# Mutating an antibody Fv against a DUF357 domain-containing protein

The antibody covers a mostly helical surface of a DUF357 domain-containing protein from a Candidatus Aenigmatarchaeota archaeon. Charged and polar side chains mingle there with small nonpolar patches, and a short stretch of strand and some loop residues complete the site.

Target sequence: MLEEELEQEIDKWTQRIHVKRKTVVVLDQAQEHLLNNIDAYIADSKHFLEKKDMIRSFEALVWAWSWIEILEELGVLMSKTGTHAE

Starting Fv: VH: QVQLQQSGAELMKPGASVKISCKATGYTNSNYLMEWVKQRPGHGLEWIGEIDVLLGIANYNEKFKGKATFTADTSSNTAYMQLSSLTSEDSAVYYCARTLYHNPDVMDYWGQGTSVTVSS VL: DIKMTQSPSSMYASLGERVTITCKASQDIQGFVSWFQQKPGKSPKTLIYRFNNLLDGVPSRFSGSGSGQDYSLTISSLEYEDMGIYYCLQTYQEPLTFGSGTKLEIK

Predicted structure:
Amino acid sequence: MLEEELEQEIDKWTQRIHVKRKTVVVLDQAQEHLLNNIDAYIADSKHFLEKKDMIRSFEALVWAWSWIEILEELGVLMSKTGTHAE
Amino acid sequence: QVQLQQSGAELMKPGASVKISCKATGYTNSNYLMEWVKQRPGHGLEWIGEIDVLLGIANYNEKFKGKATFTADTSSNTAYMQLSSLTSEDSAVYYCARTLYHNPDVMDYWGQGTSVTVSS
Amino acid sequence: DIKMTQSPSSMYASLGERVTITCKASQDIQGFVSWFQQKPGKSPKTLIYRFNNLLDGVPSRFSGSGSGQDYSLTISSLEYEDMGIYYCLQTYQEPLTFGSGTKLEIK
């Protein structure tokens, strides 16, 4: 069922975002506020999941993930487990 | 002002289980990790693990897998640690400490500690 | 697991002295070190995170330094209230691991 598949994807990406979010830090402490929207999207995903709005729950995780990767690629964030991400 | 309030001291018999609570008050952000730390004389401080209180995802130090179990209740802003199959090795002071997503790697507020004593 | 070798294990110092406590990690931890103070009968208190950032409310006589595997906590001028046990913690890699502690006493 499509709904069951989407629930499974949400669970998978929730685990992935949890690990990813823990491993990234801002390179410049003055830029910590740039994480606010990422953390808000993670919270929105939980909120929508509790309301059984699976589409918006999944969308919020994709946004959070995408922003983490974009900011990491731009050198705003670094990964603690990413060697040579200096 | 943020405060972490832990449950009171416990005197337990071997083989029992105990559940320690850690309630955060004065807090406006729900996105944090609750860290759990063990302190015994002669053994220093040991990281037991952590729980993401928003997502309910726990990570354990391998040494404490099967010993410790973390849960969180977001409605009461309370995290819990259960210790199972208690032995004298589990007699210690246990601390909770908060790590914010915004400032990872900072245990910025600590609970007052919960003393667990396992008698013979 | 990353081992944190903290030294000295204990020390005596006089009021107004400069005190330095060191931690050596078993591998490069890229500055992911925190420092804690624990006074007798109290919970730990975080002083420094990410090797050199003081938490708000921590006196400016405390400072952190280091790179790679080698990190230090310095008290520029020791005060009576600085007595206690000091711990380092690496936050680079799970499991998080503490140093064994340094007991600081005033003579």
């Amino acid at each position: 069922m499509l709904e069951e598949e989407l629930e499974q994807e949400i669970d998978k990406w929730t685990q992935r975002i949890h690990v990813k979010r823990k491993t990234v830090v801002v390179l410049d402490q003055a830029q910590e506020h740039l994480l606010n929207n990422i953390d808000a999207y993670i919270a929105d995903s939980k909120h929508f999941l509790e309301k059984k709005d699976m589409i918006r729950s999944f969308e919020a995780l994709v946004w959070a993930w995408s922003w983490i990767e974009i900011l990491e690629e731009l050198g705003v964030l670094m990964s603690k487990t990413g060697t040579h991400a200096e | 002002q943020v405060q972490l309030q832990q449950s009171g001291a416990e005197l337990m018999k071997p083989g029992a289980s105990v559940k320690i609570s850690c309630k955060a008050t004065g807090y406006t952000n729900s996105n944090y990790l609750m860290e759990w730390v063990k302190q015994r004389p002669g053994h220093g401080l040991e990281w037991i693990g952590e729980i993401d209180v928003l997502l309910g995802i726990a990570n354990y130090n391998e040494k404490f897998k099967g010993k410790a179990t973390f849960t969180a209740d977001t409605s009461s802003n309370t995290a819990y640690m259960q210790l199972s199959s208690l032995t004298s090795e589990d007699s210690a002071v246990y601390y909770c400490a908060r790590t914010l997503y915004h400032n990872p790697d900072v245990m910025d507020y600590w609970g007052q500690g919960t003393s667990v004593t396992v008698s013979s | 697991d990353i081992k944190m070798t903290q030294s000295p294990s204990s020390m005596y110092a006089s009021l107004g002295e400069r005190v330095t406590i060191t931690c050596k990690a078993s591998q490069d931890i890229q500055g992911f070190v925190s420092w804690f103070q624990q006074k007798p009968g109290k919970s730990p208190k975080t002083l420094i995170y990410r090797f050199n950032n003081l938490l708000d409310g921590v006196p400016s006589r405390f400072s952190g330094s280091g790179s790679g595997q080698d990190y230090s906590l310095t008290i520029s001028s020791l005060e009576y209230e600085d007595m206690g046990i000091y711990y380092c913690l690496q936050t680079y890699q799970e499991p998080l691991t503490f140093g064994s502690g340094t007991k600081l006493e005033i003579k």

Every structure and binding effect described here is computed rather than measured. HC and LC mark the antibody's heavy and light chains, with numbering sequential along each chain. Each variant is built on, and compared with, the best design so far, called the template.

Initially, CDR-H2 lies against target Thr14, His18 and Ile42, while CDR-H3 reaches target Arg21, Glu32 and Asp39. HC Glu50 and LC Glu94 form salt bridges with target Lys22, and HC Asp105 pairs with target Lys80.

## HC Asn103 to Leu and LC Phe32 to Arg

Swap in HC Asn103 to Leu and LC Phe32 to Arg, and predicted binding ends up far weaker. In the template, the asparagine touches target Glu32 and the phenylalanine rests against target Val25 and Lys80. The variant cannot be placed reliably. Arginine may repel that lysine, but neither mutation is tested alone.

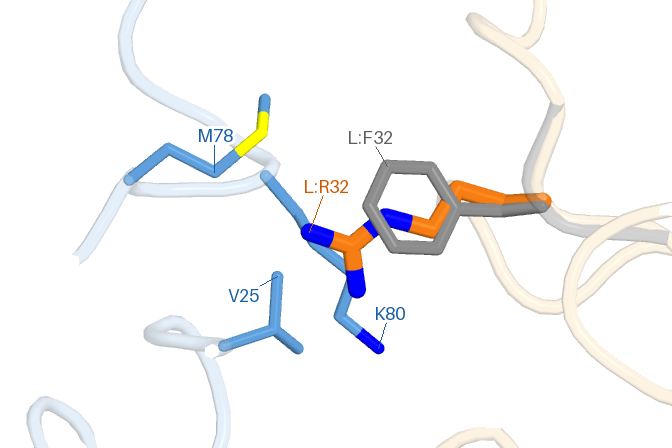
LC Phe32 to Arg, overlaid on the template's pose near target Val25, Met78 and Lys80, with the old side chain gray, the new orange and the target blue. In every panel, a dashed line is a polar contact in that particular model; some don't hold up in repeat predictions, and the text doesn't count them.

## HC Leu33 to Tyr

HC Leu33 to Tyr is a predicted improvement. This CDR-H1 leucine only grazes target His18 and Lys22, whereas tyrosine settles against Lys22, plausibly because its ring reaches the lysine's hydrocarbon stem. HC Tyr101 also gains contact with target Ile42, and HC His102 with target Glu32. This variant becomes the template.

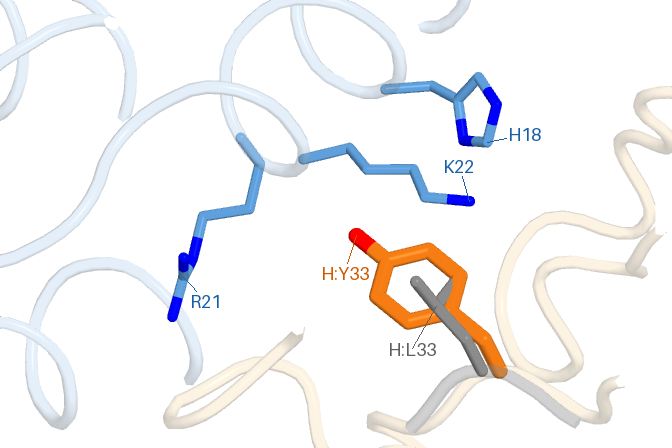
HC Leu33 to Tyr beside target His18, Arg21 and Lys22.

## HC Asp52 to Leu and LC Tyr92 to Gln

Carrying HC Asp52 to Leu and LC Tyr92 to Gln, the antibody is predicted to bind far worse. The aspartate hydrogen-bonds to target His18 and the tyrosine to the backbone of target Lys80; the variant's contacts are uncertain. Leucine cannot supply the aspartate's bond, which may contribute, though either mutation could be responsible.

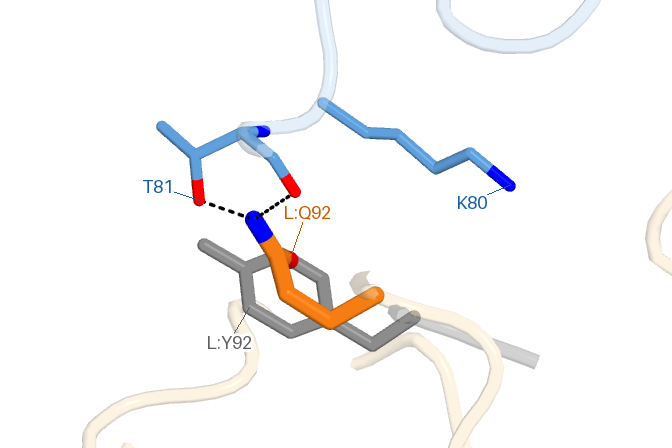
LC Tyr92 to Gln beside target Lys80 and Thr81.

## HC Tyr33 to Val and HC Ile57 to Asn

The computed effect of HC Tyr33 to Val with HC Ile57 to Asn is strongly unfavorable. The tyrosine leans on target Lys22, and the isoleucine on target Thr14, Gln15 and His18. No dependable arrangement emerges for the variant. Shortening one side chain and making the other polar may loosen both patches.

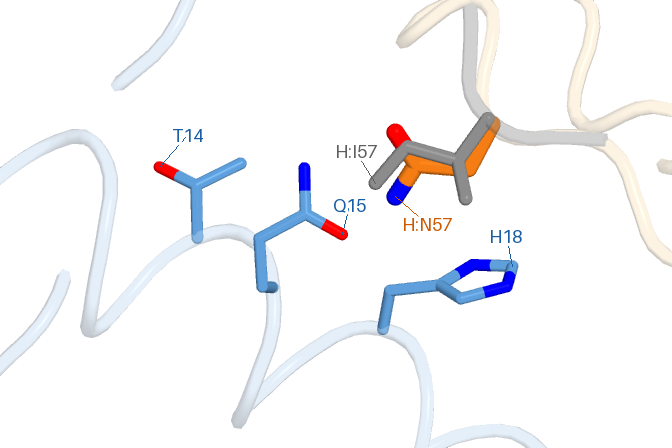
HC Ile57 to Asn, overlaid on the template's pose near target Thr14, Gln15 and His18.

## HC Leu54 to Phe

The HC Leu54 to Phe variant, set against the template, is a much weaker predicted binder. Phenylalanine keeps leucine's contacts with target Ala43 and Lys46 but loses Ile42, as does HC Tyr101. Hydrogen bonds from HC Asn31 and HC Asn59 to the target also disappear, suggesting that the bulky ring displaces the surrounding loops.

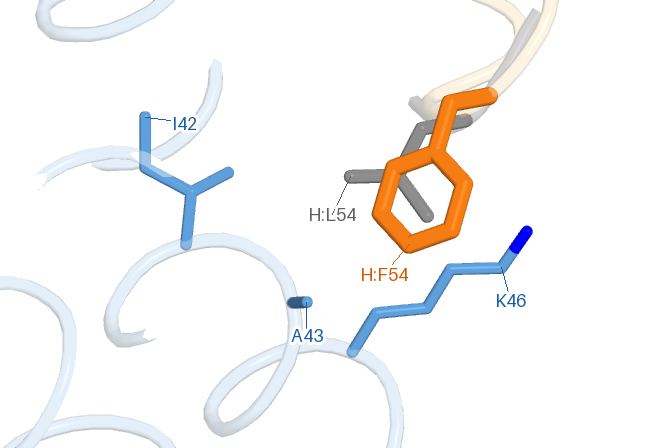
HC Leu54 to Phe beside target Ile42, Ala43 and Lys46.

## HC Leu55 to His

HC Leu55 to His seems to hurt modelled binding badly. Leucine spans target Thr14, His18 and Ile42, while histidine touches only Thr14. HC Asn59 loses its bond to target His18, and HC His102 leaves target Glu32. A flat, polar ring probably fills this partly nonpolar site poorly.

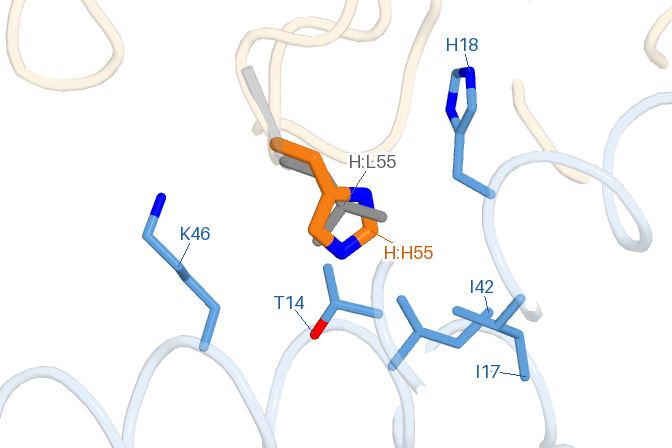
HC Leu55 to His beside target Thr14, His18 and Ile42.

## HC Leu55 to Tyr

Change HC Leu55 to Tyr and the antibody ends up a far weaker predicted binder. With no trustworthy placement, what becomes of leucine's contacts with target Thr14, His18 and Ile42 is unknown. Tyrosine may be too long and rigid for the space.

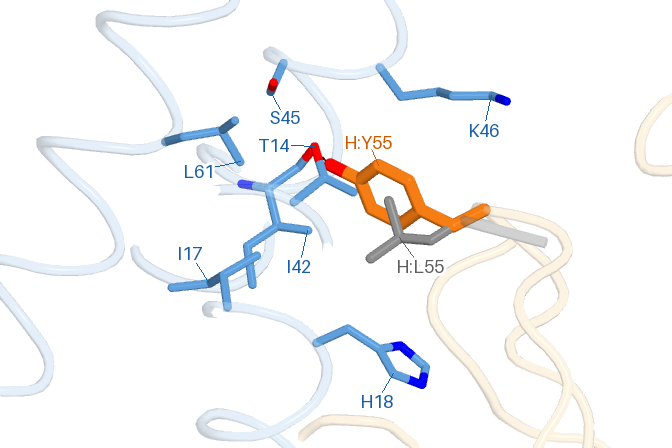
HC Leu55 to Tyr among target Thr14, His18, Ile42 and Lys46.

## LC Asn53 to Tyr

LC Asn53 to Tyr is likely a wash for predicted binding. This CDR-L2 asparagine has no lasting contact, while tyrosine reaches Gln29 in a target loop. That peripheral touch apparently adds little, and the template keeps asparagine.

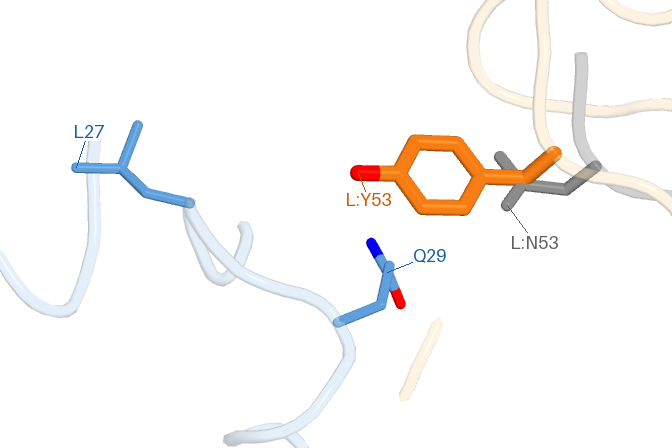
LC Asn53 to Tyr near target Leu27 and Gln29.

## HC Asn31 to Lys

Carrying HC Asn31 to Lys, the antibody is expected to bind like the template. Asparagine hydrogen-bonds to the backbone of target Asp39; lysine instead lies against that residue. HC Tyr101 loses contact with target Arg21 and Ile42, and HC His102 with target Glu32, perhaps offsetting any charge attraction. The template stays unchanged.

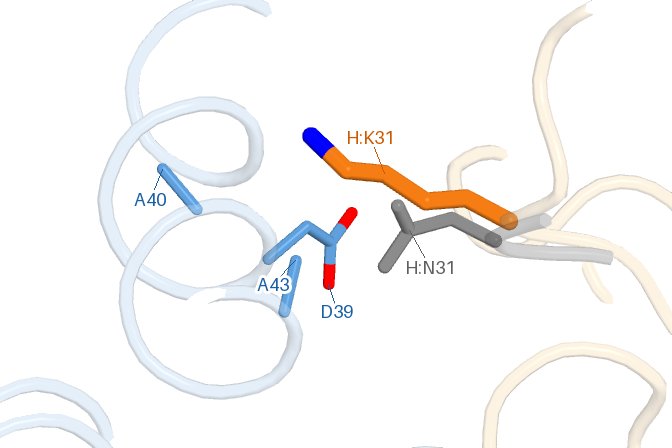
HC Asn31 to Lys beside target Asp39, Ala40 and Ala43.

## HC Leu55 to Phe

For HC Leu55 to Phe, the computed effect is unfavorable. Phenylalanine retains target Thr14 and Ile42 but gives up His18. HC Asn59 also loses target His18, and HC Tyr101 loses target Ile42. The setback is milder than with histidine or tyrosine, suggesting that both nonpolar character and leucine's shape matter.

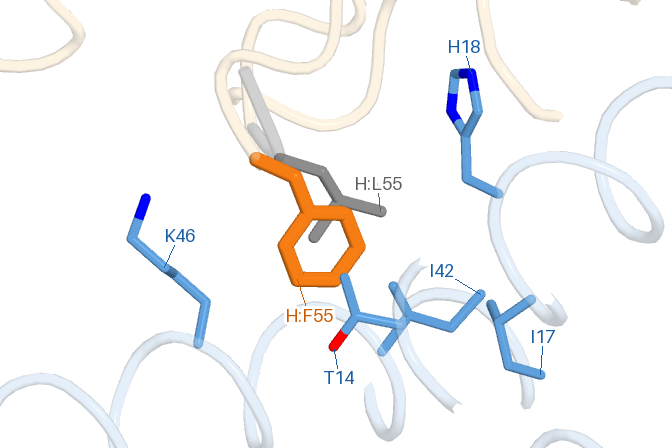
HC Leu55 to Phe beside target Thr14, His18 and Ile42.

## LC Tyr92 to Leu

Set against the template, the LC Tyr92 to Leu variant is a stronger predicted binder. Leucine stays against target Lys80 without tyrosine's hydrogen bond to its backbone, and LC Arg50 loses contact with target Val25. These contacts do not explain the gain. The mutation joins HC Tyr33 in the template.

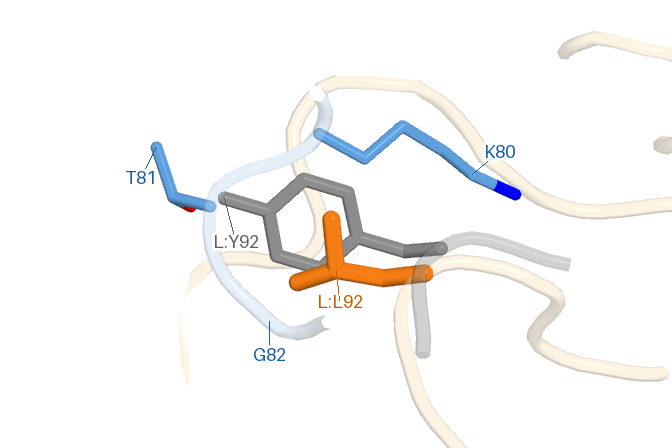
LC Tyr92 to Leu beside target Lys80, Thr81 and Gly82.

## HC Ile57 to Thr

HC Ile57 to Thr appears to hurt predicted binding. Threonine preserves contact with target Gln15 and His18 and adds hydrogen bonds to His18. HC Glu50 also bonds to that histidine, while HC Tyr33 and HC Glu35 gain polar contacts with target Lys22. However, HC Asp52 and HC Asn59 lose their bonds to target His18, and HC Asn31 its bond to target Asp39. The rearranged network seems a poor trade, and isoleucine stays.

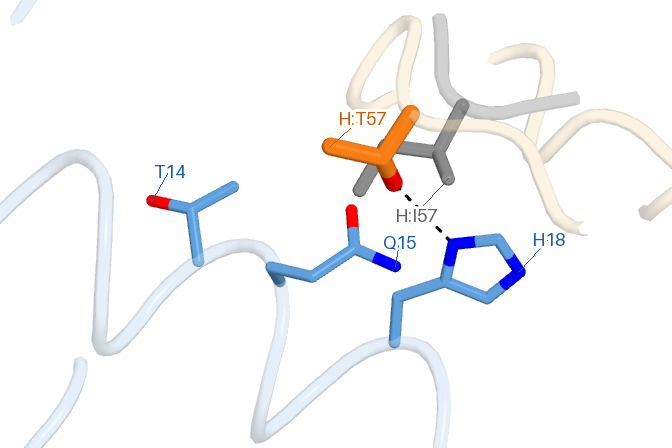
HC Ile57 to Thr beside target Thr14, Gln15 and His18.

## HC Asn59 to Gln

Switch HC Asn59 to Gln and predicted binding ends up about the same. Asparagine hydrogen-bonds to target His18, whereas the longer glutamine merely brushes target His18 and Lys22. That bond appears dispensable, so its loss alone probably does not explain the earlier setbacks. Asparagine is retained.

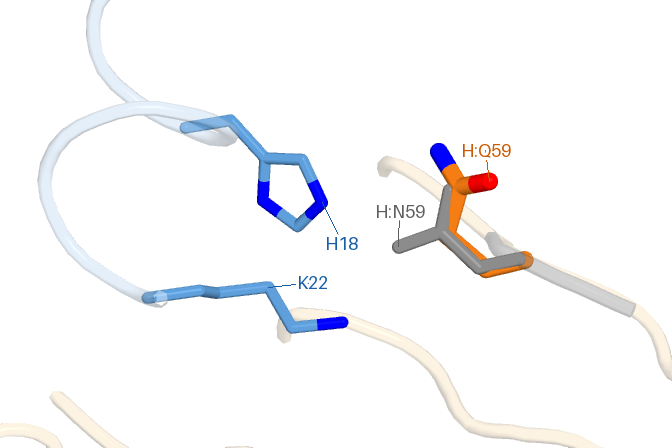
HC Asn59 to Gln near target His18 and Lys22.

## LC Gln93 to Glu

LC Gln93 to Glu is predicted to make little difference. Neither side chain holds a contact with the target, so the added charge presumably lacks a partner. HC His102 gains a hydrogen bond to target Glu32 without evident benefit, and the mutation is left behind.

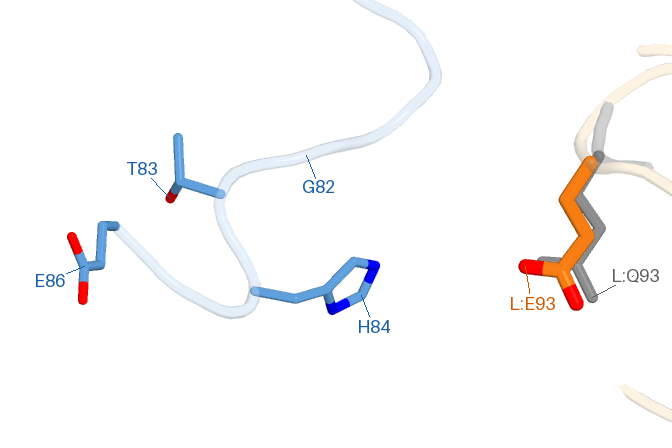
LC Gln93 to Glu near target Gly82, Thr83, His84 and Glu86.

## HC Asn31 to Lys and HC His102 to Ile

Carrying HC Asn31 to Lys and HC His102 to Ile, the antibody is predicted to bind better. Lysine again trades a hydrogen bond for side-chain contact with target Asp39. Isoleucine covers target Glu32, Leu35 and Asn36 as histidine does, minus the hydrogen bond to Asn36. HC Tyr101 no longer leans on target Arg21, nor HC Pro104 on target Val25.

A nonpolar side chain may suit target Leu35. Lysine alone is neutral, but on an earlier template, and isoleucine is never tested alone, so the credit belongs to the pair. Both enter the template.

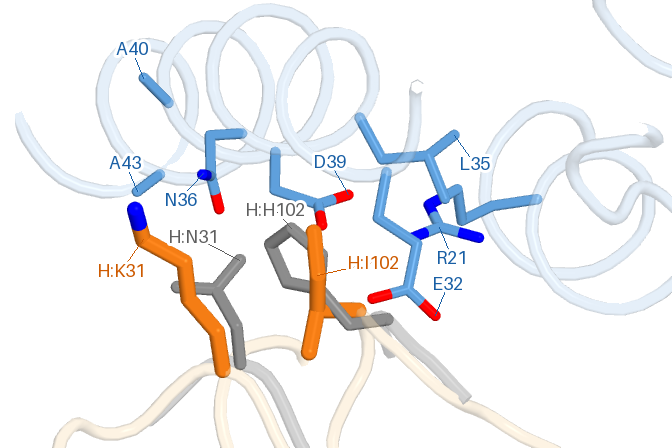
HC His102 to Ile and HC Asn31 to Lys beside target Glu32, Leu35, Asn36 and Asp39.

## HC Asn59 to Gln, revisited

On this template, the computed effect of HC Asn59 to Gln is neutral. The hydrogen bond to target His18 again gives way to a glancing contact, reinforcing the inference that it contributes little. Asparagine stays.

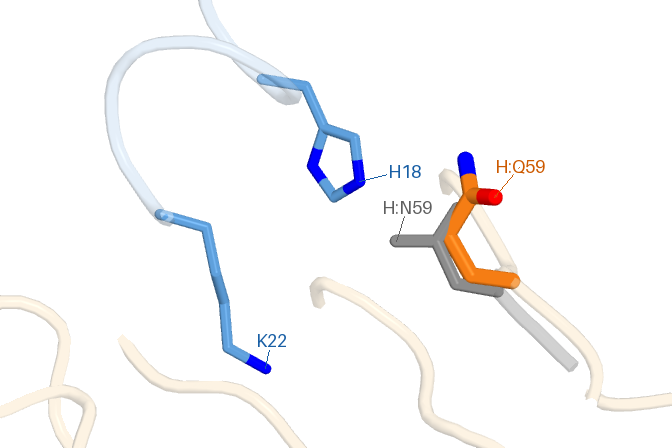
HC Asn59 to Gln beside target His18 and Lys22.

## HC Asn29 to Ser

The HC Asn29 to Ser variant is modelled as an equivalent binder to the template. Neither residue engages the target steadily from this CDR-H1 position, which probably explains the indifference. The mutation is not kept.

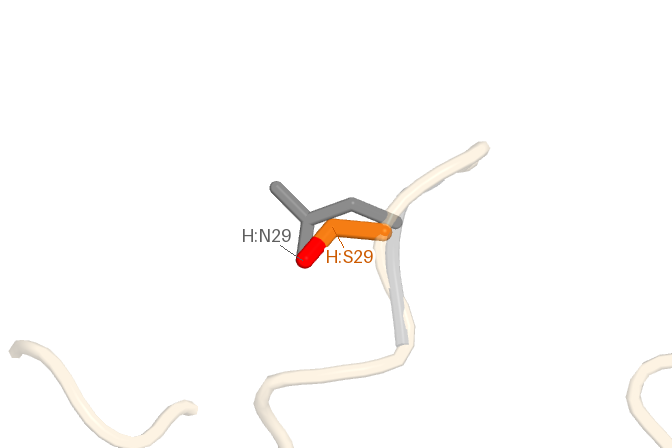
HC Asn29 to Ser, with no target residue close enough to show.

## What the predictions favor against this target

The best design combines HC Asn31 to Lys, HC Leu33 to Tyr, HC His102 to Ile and LC Tyr92 to Leu. It is predicted to bind far better than the starting Fv, through a confidently modelled interface.

Final Fv: VH: QVQLQQSGAELMKPGASVKISCKATGYTNSKYYMEWVKQRPGHGLEWIGEIDVLLGIANYNEKFKGKATFTADTSSNTAYMQLSSLTSEDSAVYYCARTLYINPDVMDYWGQGTSVTVSS VL: DIKMTQSPSSMYASLGERVTITCKASQDIQGFVSWFQQKPGKSPKTLIYRFNNLLDGVPSRFSGSGSGQDYSLTISSLEYEDMGIYYCLQTLQEPLTFGSGTKLEIK

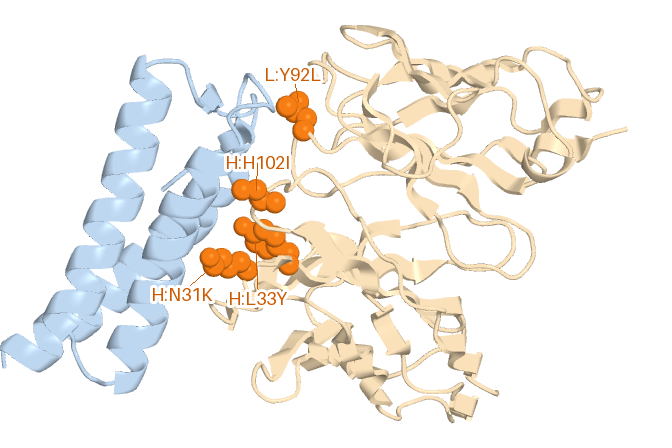
The final complex, with the target pale blue, the antibody pale orange and the mutated side chains as orange spheres.

The predictions favor branched, nonpolar side chains against the target's helices. HC Leu54, Leu55 and Ile57 cover the patch around target Thr14, His18 and Ile42, with HC Asp52 hydrogen-bonding to the histidine. HC Ile102 near target Leu35 is favored together with HC Lys31 near target Asp39.

Two target lysines have both acidic partners and nonpolar cover. Target Lys22 meets HC Glu50, LC Glu94 and the ring of HC Tyr33, while target Lys80 meets HC Asp105, LC Phe32 and LC Leu92.

The predictions discourage rings in place of HC Leu54 or Leu55 and polar replacements for HC Ile57. Removing HC Asp52 or putting a positive charge at LC Phe32 also looks risky, though that evidence comes only from paired mutations. Overall, they favor side chains that fit this surface closely over extra hydrogen bonds or contacts at its rim.